The target is a eukaryotic HIT domain-containing protein, a member of the histidine triad family. The site spans its N-terminal helical region, several neighbouring strands and the surrounding loops, mixing hydrophobic surface with charged side chains.

Target sequence: MENLSLCRRFDKILSKEINATIVYEDDKALAFRDIEPQAPVHVILIPKQRDGLTRLANAEKRHRDILGHLLYVAKKIGEQEKLQEGYRVVINDGPKGCQSTYHLHLHIMGGRQMKWPPG

The starting binder is a nanobody, numbered sequentially rather than by an antibody scheme: QVQLQESGGGLVQPGGSLRLSCAASGSVSDFLFAGWYRQAPGKQREPVAISLVGGSTLYAEPVKGRFTISRDNAQNKVYLQMNSLKPEDTAVYYCWLLEDLGSPDSWGQGTQVTVSS

Co-folded model of the target and the binder:
């Protein structure tokens, strides 16, 4: 019930009045397409509960399972989005990392040649 | 418990502009979503504009191109710039914050916007 309620909450926020696309969801994580994409594939992946994960730098040992899960989901999104030739996963941390919203989120970006160096 | 206070509502002529402001008692940058909803008489409260993680912004179709949501982390406020206002934009506008998908919503008391000749 709680997990279903969380899923329906996000759907209600986005699906009726606001055009966004959910690309992955499970009991712990949600991913949706960025509306202002910086690559042909640009997906935002979040944990459903913040649980003190305002930024990567605030992660504790107890967060290893959710962080591992998020990286595994990023891999599944890469498969679903047909990024067999590669993609980039980015976590912005803090002001110099250009983080403006302090809820941990991963960017999955691909569908083009990613530039080197990354920044 | 976050307290929200809207301001900037009022009476304006069609084609005019208003800027709504929402002051929060907590840090706005700590919330997964920040946004504005509105409720016209006899209608359900509906989302107008939502600021998501990563800087993306979402708008209801009737307001696209006319309304702009923004955050000011330094002043701890959320704004709604409303341009080219129409009579159908008349409603009570509510500031809304959501910490994460498992948390209860936080709502302001609302500010009236009336668009009339």
């Amino acid at each position: 019930m709680e997990n279903l309620s969380l899923c329906r909450r996000f759907d209600k926020i986005l699906s009726k009045e606001i055009n966004a696309t959910i690309v992955y969801e499970d009991d712990k994580a949600l991913a949706f397409r960025d509306i202002e994409p910086q690559a042909p594939v640009h997906v935002i992946l979040i944990p459903k509960q913040r649980d003190g994960l305002t930024r990567l730098a605030n992660a504790e040992k107890r967060h290893r399972d959710i962080l591992g899960h998020l990286l595994y989901v990023a891999k599944k999104i890469g498969e679903q989005e047909k990024l067999q030739e590669g993609y980039r996963v980015v976590i912005n941390d803090g002001p110099k990392g250009c983080q403006s919203t302090y809820h941990l989120h991963l960017h999955i970006m691909g569908g083009r040649q990613m530039k080197w160096p990354p920044g | 418990q976050v307290q929200l206070q809207e301001s900037g509502g009022g009476l304006v002529q069609p084609g005019g502009s208003l800027r709504l402001s929402c002051a929060a008692s907590g840090s706005v940058s700590d919330f997964l979503f920040a946004g504005w909803y509105r409720q016209a008489p006899g209608k359900q409260r509906e989302p107008v504009a939502i600021s998501l993680v990563g800087g993306s912004t979402l708008y209801a179709e009737p307001v696209k191109g006319r309304f702009t949501i923004s955050r000011d982390n330094a002043q701890n406020k959320v704004y709604l710039q409303m341009n080219s206002l129409k009579p159908e934009d008349t409603a009570v506008y509510y500031c809304w914050l959501l910490e994460d998908l498992g948390s209860p919503d936080s709502w302001g008391q609302g500010t009236q916007v009336t668009v009339s000749s």

Every structure and binding change here is a computational prediction, not an observation. Each variant is made from the best design so far, the incumbent, and compared with it.

We begin with Asp100Thr in CDR3, where the aspartate lies against target Gln49 and Arg50 and hydrogen-bonds to the Arg50 backbone. Predicted affinity goes down. No reliable pose emerges, so there are no new contacts to interpret, and the starting design stays.

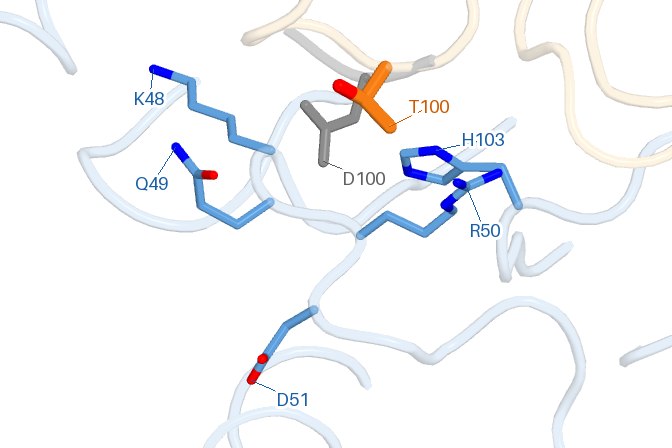
Asp100Thr near target Gln49 and Arg50, with the old side chain gray, the new one orange and target residues blue. Each close-up shows one of several predicted models, with close polar atoms joined by dashes; the discussion ignores those that don't recur across predictions.

Ser56Trp replaces a CDR2 serine that hydrogen-bonds to target Asp34. Against the target, this variant is predicted to perform better than the incumbent, and it is carried forward. The indole rests on target Thr21, Phe32 and Ile35, probably burying more nonpolar surface than serine can. Elsewhere, binder Asp30 gains a salt bridge to target Arg50.

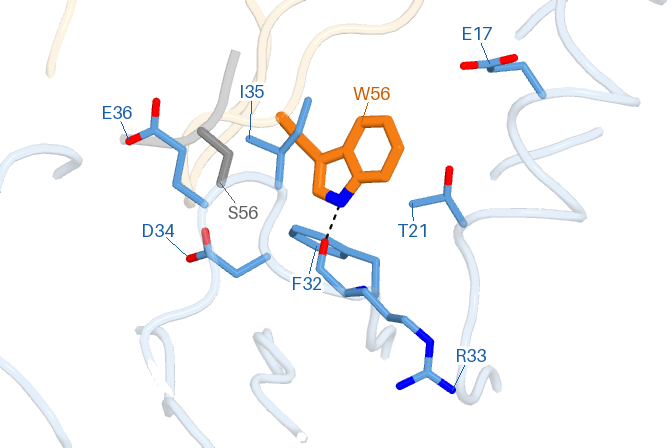
Ser56Trp with target Thr21, Phe32, Asp34 and Ile35.

Leu101Phe alters a CDR3 leucine that touches target Arg9 and Lys48 and shares a main-chain hydrogen bond with the latter. Should it be adopted, the target is expected to be held about equally tightly, so leucine stays. The ring keeps that bond and reaches target Leu4, Ser5, Leu6 and Leu30, but losses elsewhere, including the binder's Asp30 salt bridge, may cancel the gain.

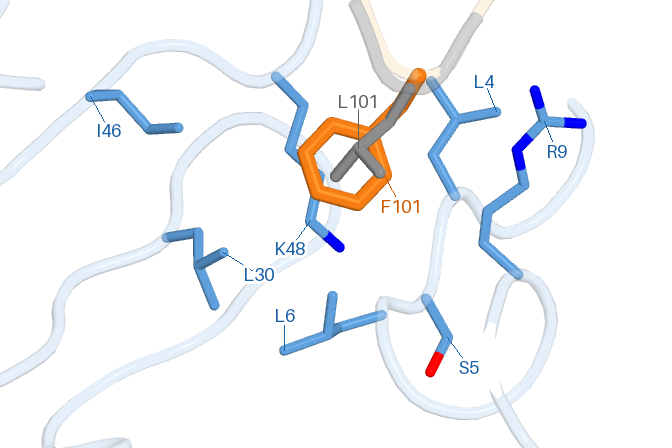
Leu101Phe with target Leu4, Ser5, Leu6, Leu30 and Lys48.

Asp100Tyr returns to the aspartate beside target Gln49 and Arg50. Computed affinity falls sharply, and the mutation is dropped. Again the complex cannot be placed with confidence. Both threonine and tyrosine remove a negative charge next to an arginine, which may be the common problem.

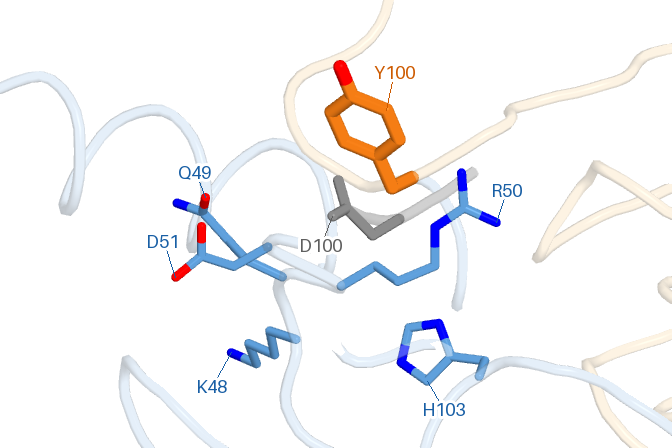
Asp100Tyr near target Lys48, Gln49 and Arg50.

Leu58Phe enlarges a CDR2 residue lying on target Glu17 and Ile18. The variant is predicted to outperform the incumbent and takes its place. Phenylalanine keeps both contacts and adds target Thr21, although CDR1 loses some of its own. A flat ring plausibly covers this helical surface better.

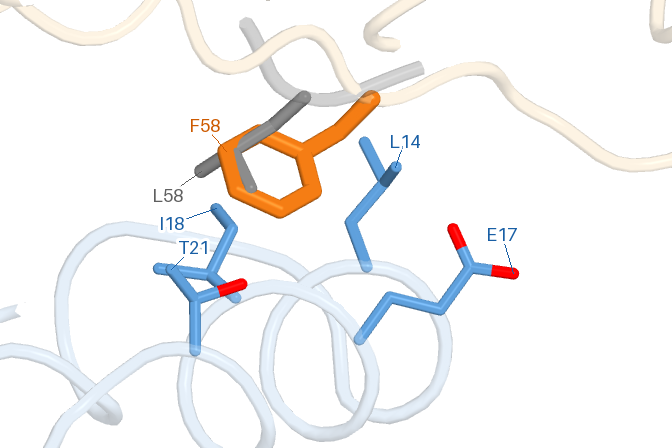
Leu58Phe with target Glu17, Ile18 and Thr21.

Leu52Tyr changes a CDR2 leucine that sits against target Phe32. With it, the modelled grip on the target is weaker, so leucine remains. Tyrosine contacts target Ile18 instead, leaving Phe32 to binder Val53, which loses target Thr101. The larger, more polar side chain seems not to fit the leucine's space.

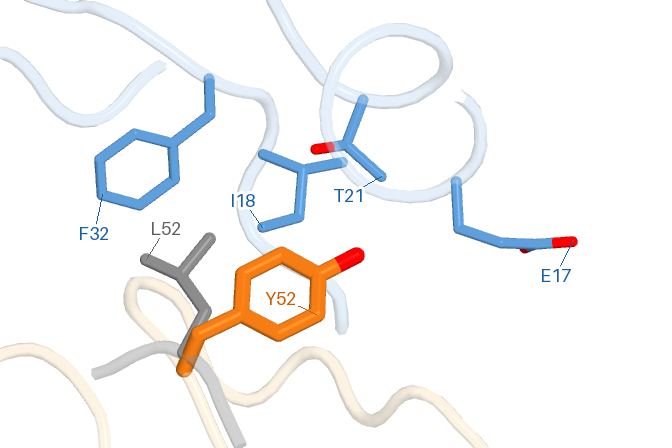
Leu52Tyr with target Ile18 and Phe32.

Ser103Asn concerns a CDR3 serine linked to target Arg9 by a backbone hydrogen bond. Predicted affinity is down, and the mutation is set aside. Asparagine hardly reaches the arginine, and losing that bond may contribute.

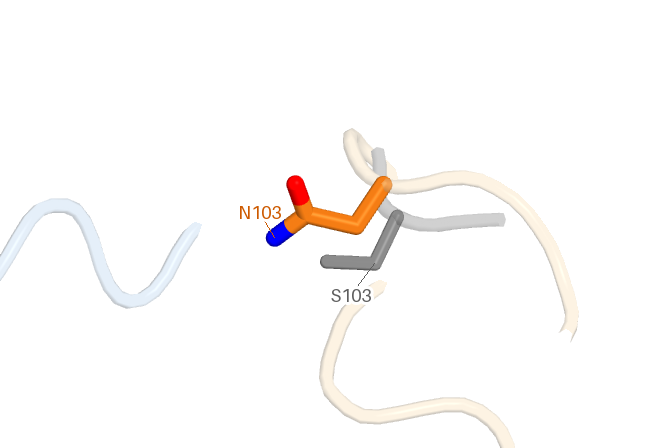
Ser103Asn, with no target residue close enough to be drawn.

Ser103Thr makes a smaller change to the same partner of target Arg9. This variant also does worse than the incumbent in the prediction, so serine stays. The hydrogen bond survives, while binder Phe58 loses target Thr21 and binder Leu32 regains target Ile46. Those contacts offer no clear explanation, but keeping the bond is evidently not enough.

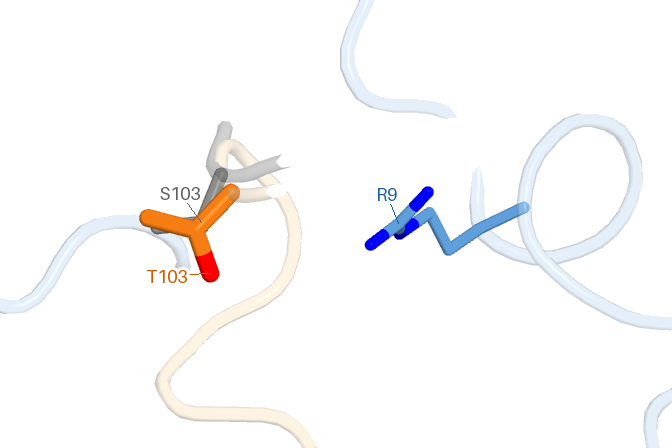
Ser103Thr with target Arg9.

Phe58Trp and Leu101Val come together. The phenylalanine covers target Glu17, Ile18 and Thr21, and the leucine now touches target Leu6 and Lys48. Should both be adopted, the target is expected to be held far more weakly, so neither is kept. The new tryptophan contacts target Leu14 and hydrogen-bonds to Glu17, leaving Ile18 and Thr21, while valine preserves the main-chain bond to Lys48. Binder Trp56 loses target Ile35 and a hydrogen bond it had been making to the Arg33 backbone. That disturbance of CDR2 may be the cost, but neither mutation can be blamed alone.

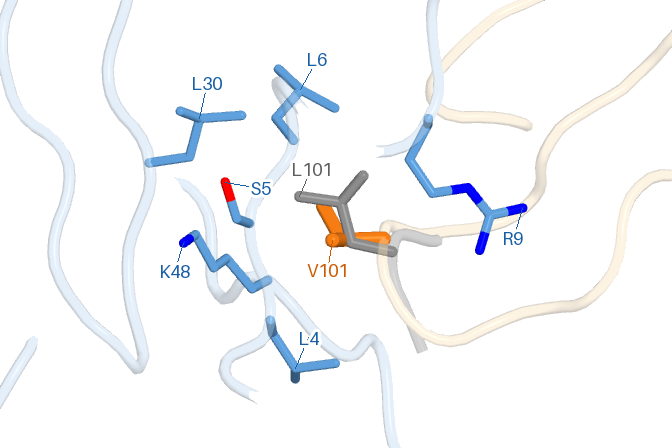
Leu101Val with target Leu4, Leu6, Arg9 and Lys48.

Gly54Phe in CDR2 is paired with Gly102Glu in CDR3. The first glycine only grazes target Ile35, and the second is similarly marginal to target Leu4, Lys48 and Gln49. Computed affinity goes up, and both enter the incumbent. Binder Phe54 settles against target Phe32, Ile44, Ile46, Thr101 and His105, and binder Glu102 meets target Gln49. Filling a largely hydrophobic pocket is an attractive explanation, though the gain belongs to the pair.

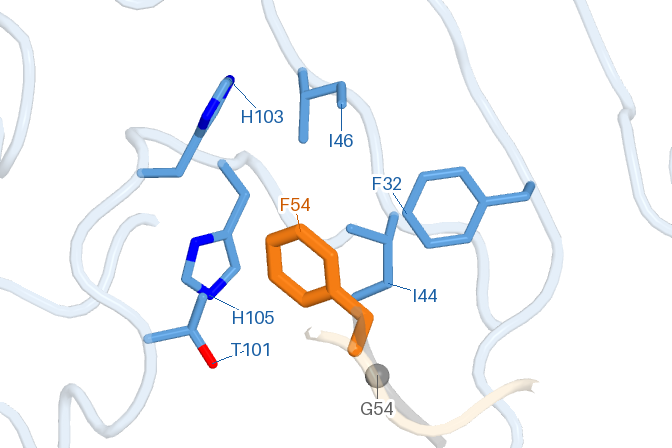
Gly54Phe with target Phe32, Ile44, Ile46, Thr101 and His105.

Leu101Ile swaps isomers at the position touching target Leu6 and Lys48. The variant is predicted to bind less well than the incumbent and is not retained. Isoleucine keeps the main-chain bond and adds a backbone hydrogen bond to target Arg9, but trades Leu6 for Leu30. Branching next to the backbone, which valine shares and phenylalanine lacks, may suit this position poorly.

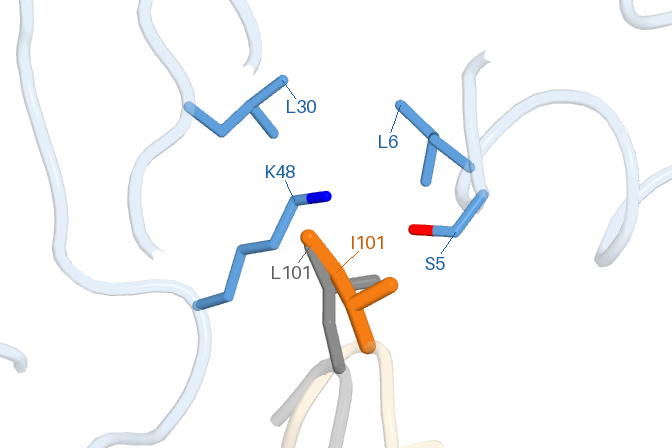
Leu101Ile with target Leu6, Leu30 and Lys48.

Trp56Ser restores the original serine in place of a tryptophan that now lies on target Thr21, Arg33 and Ile35 and hydrogen-bonds to the Arg33 backbone. If it is adopted, the predicted hold on the target loosens, so tryptophan stays. Serine scarcely reaches those residues, supporting the idea that this patch needs a large side chain.

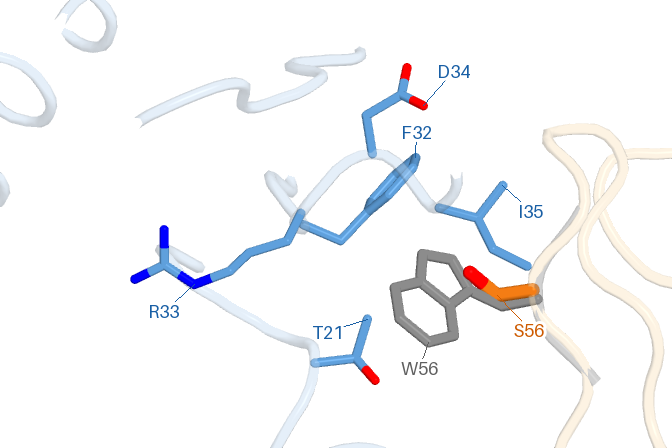
Trp56Ser with target Thr21, Arg33 and Ile35.

Phe54Trp enlarges the ring lodged among target Phe32, Ile44, Ile46, Thr101 and His105. Predicted affinity is essentially flat, and phenylalanine remains. Tryptophan keeps those contacts and adds target His103. The pocket appears to accept either ring without rewarding the extra bulk.

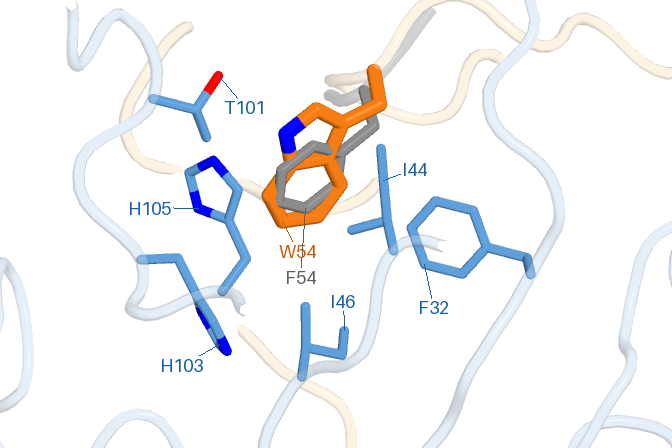
Phe54Trp with target Phe32, Ile44, Ile46, His103 and His105.

Gly55Trp replaces the adjacent CDR2 glycine, which only brushes target Ile35. Against the target, this variant is computed to perform far worse than the incumbent, and it is discarded. The indole contacts target Leu6, Ile18, Thr21, Leu30 and Phe32 and hydrogen-bonds to Thr21, but the pose shifts. Binder Phe54 loses target Ile46, and binder Trp56 loses target Arg33. The new ring probably finds room at its neighbours' expense.

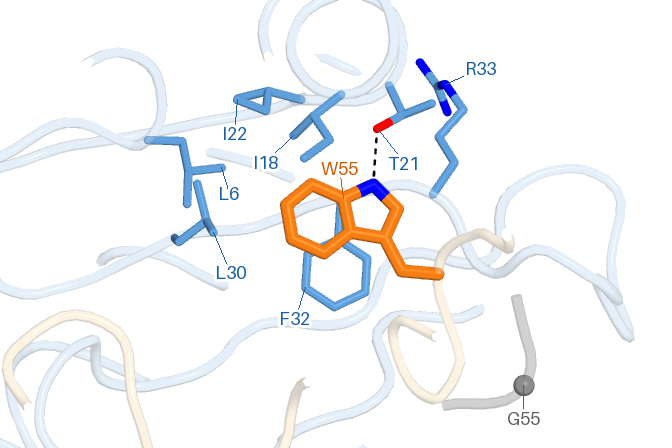
Gly55Trp with target Leu6, Ile18, Thr21, Leu30 and Phe32, the old binder laid onto the new pose.

Trp56Leu puts an aliphatic side chain where the indole meets target Thr21, Arg33 and Ile35. Should it be adopted, the target is expected to be held more weakly, so tryptophan is kept. Leucine touches target Thr21, Phe32 and Ile35 but makes no hydrogen bond to Arg33. Taken with the serine result, this suggests that the indole's breadth, and perhaps its hydrogen-bond donor, matter beyond simple hydrophobicity.

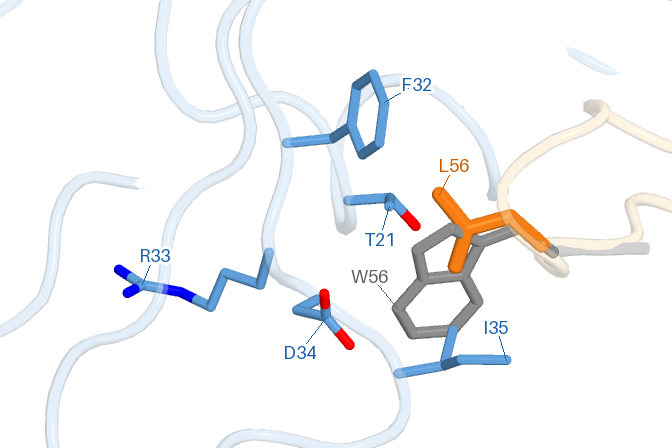
Trp56Leu with target Thr21, Phe32, Arg33 and Ile35.

Tyr59Asp in CDR2 accompanies Glu99Arg in CDR3. The tyrosine has little contact with target Leu14 and Glu17, while the glutamate forms a salt bridge with target Arg50. Modelled affinity declines, and both mutations are dropped. The aspartate stays peripheral, and binder Arg99 lies against target Arg50, putting like charges together. Repulsion is a likely contributor, though the mutations are not tested separately.

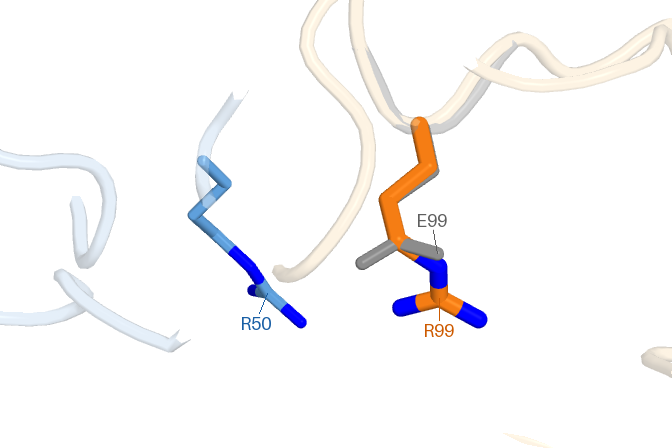
Glu99Arg with target Arg50.

Phe58Leu reverts the ring on target Glu17 and Ile18 to the starting leucine. The variant is predicted to fall short of the incumbent, so phenylalanine stays. Leucine touches the same residues, so contacts alone do not explain the difference, but the result agrees with the earlier preference for the ring.

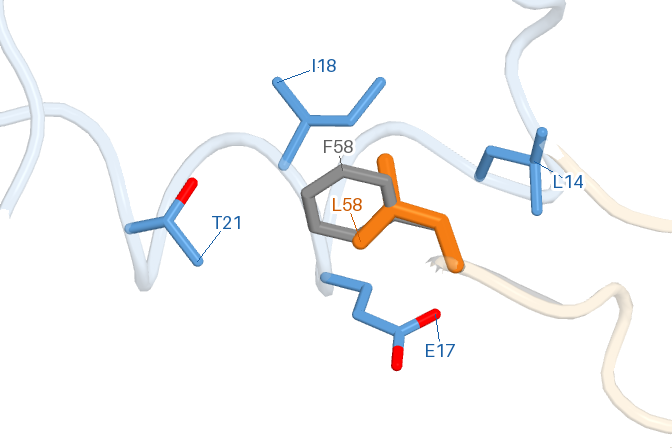
Phe58Leu with target Glu17 and Ile18.

Asp100Asn neutralizes the aspartate that touches target Gln49 and hydrogen-bonds to the Arg50 backbone. With this change, the target is predicted to be held less tightly, and aspartate is retained. Asparagine contacts target Lys48 instead and gives up that bond. Since it is nearly the same shape, the carboxylate itself probably matters, consistent with threonine and tyrosine.

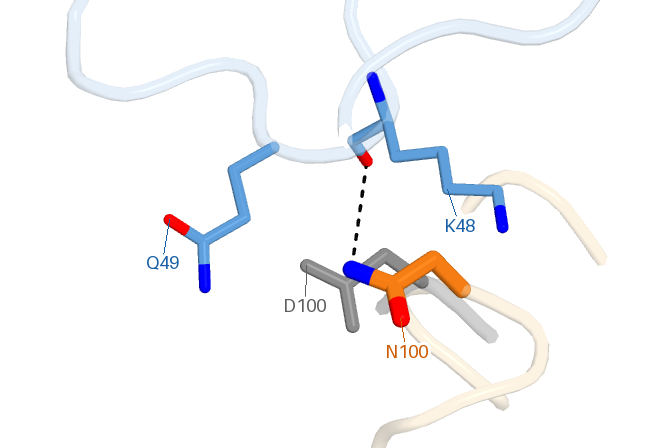
Asp100Asn with target Lys48 and Gln49, the old binder laid onto the new pose.

The best design overall carries Gly54Phe, Ser56Trp, Leu58Phe and Gly102Glu. It is predicted to bind far better than the start, with a confidently modelled interface.

Final sequence: QVQLQESGGGLVQPGGSLRLSCAASGSVSDFLFAGWYRQAPGKQREPVAISLVFGWTFYAEPVKGRFTISRDNAQNKVYLQMNSLKPEDTAVYYCWLLEDLESPDSWGQGTQVTVSS

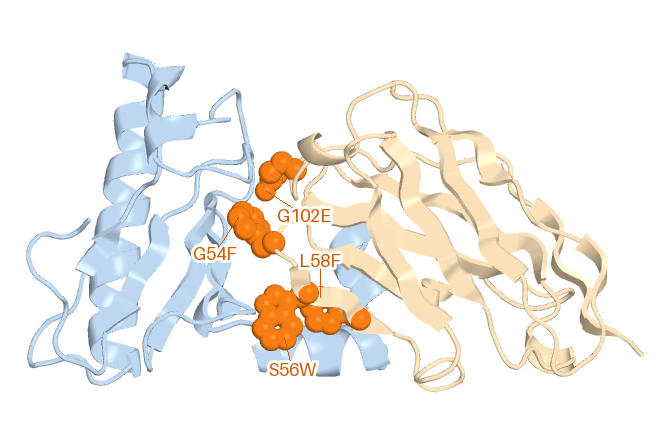
The final complex, target pale blue and binder pale orange, with side chains that differ from the start shown as orange spheres.

For this target, the predictions favor an aromatic CDR2. Binder position 54 takes phenylalanine or tryptophan in the pocket around target Phe32, Ile44 and Ile46. Position 56 wants tryptophan over target Thr21, Arg33 and Ile35, and position 58 prefers phenylalanine on target Glu17 and Ile18. Binder Leu52 and Gly55 are best left alone, since added bulk there appears to disturb neighbouring contacts.

Around target Arg50, the predictions favor acidic side chains: binder Asp100 above all, with Asp30 and Glu99 forming salt bridges. Binder Asp105 likewise pairs with target Arg9, and Glu102, adopted only alongside Phe54, rests on target Gln49. Position 101 suits leucine or phenylalanine, with its backbone bonded to target Lys48, and position 103 does best as serine. The changes to avoid are removing negative charge near target Arg50, branching next to the backbone at binder position 101, and adding large rings that displace contacts already in place.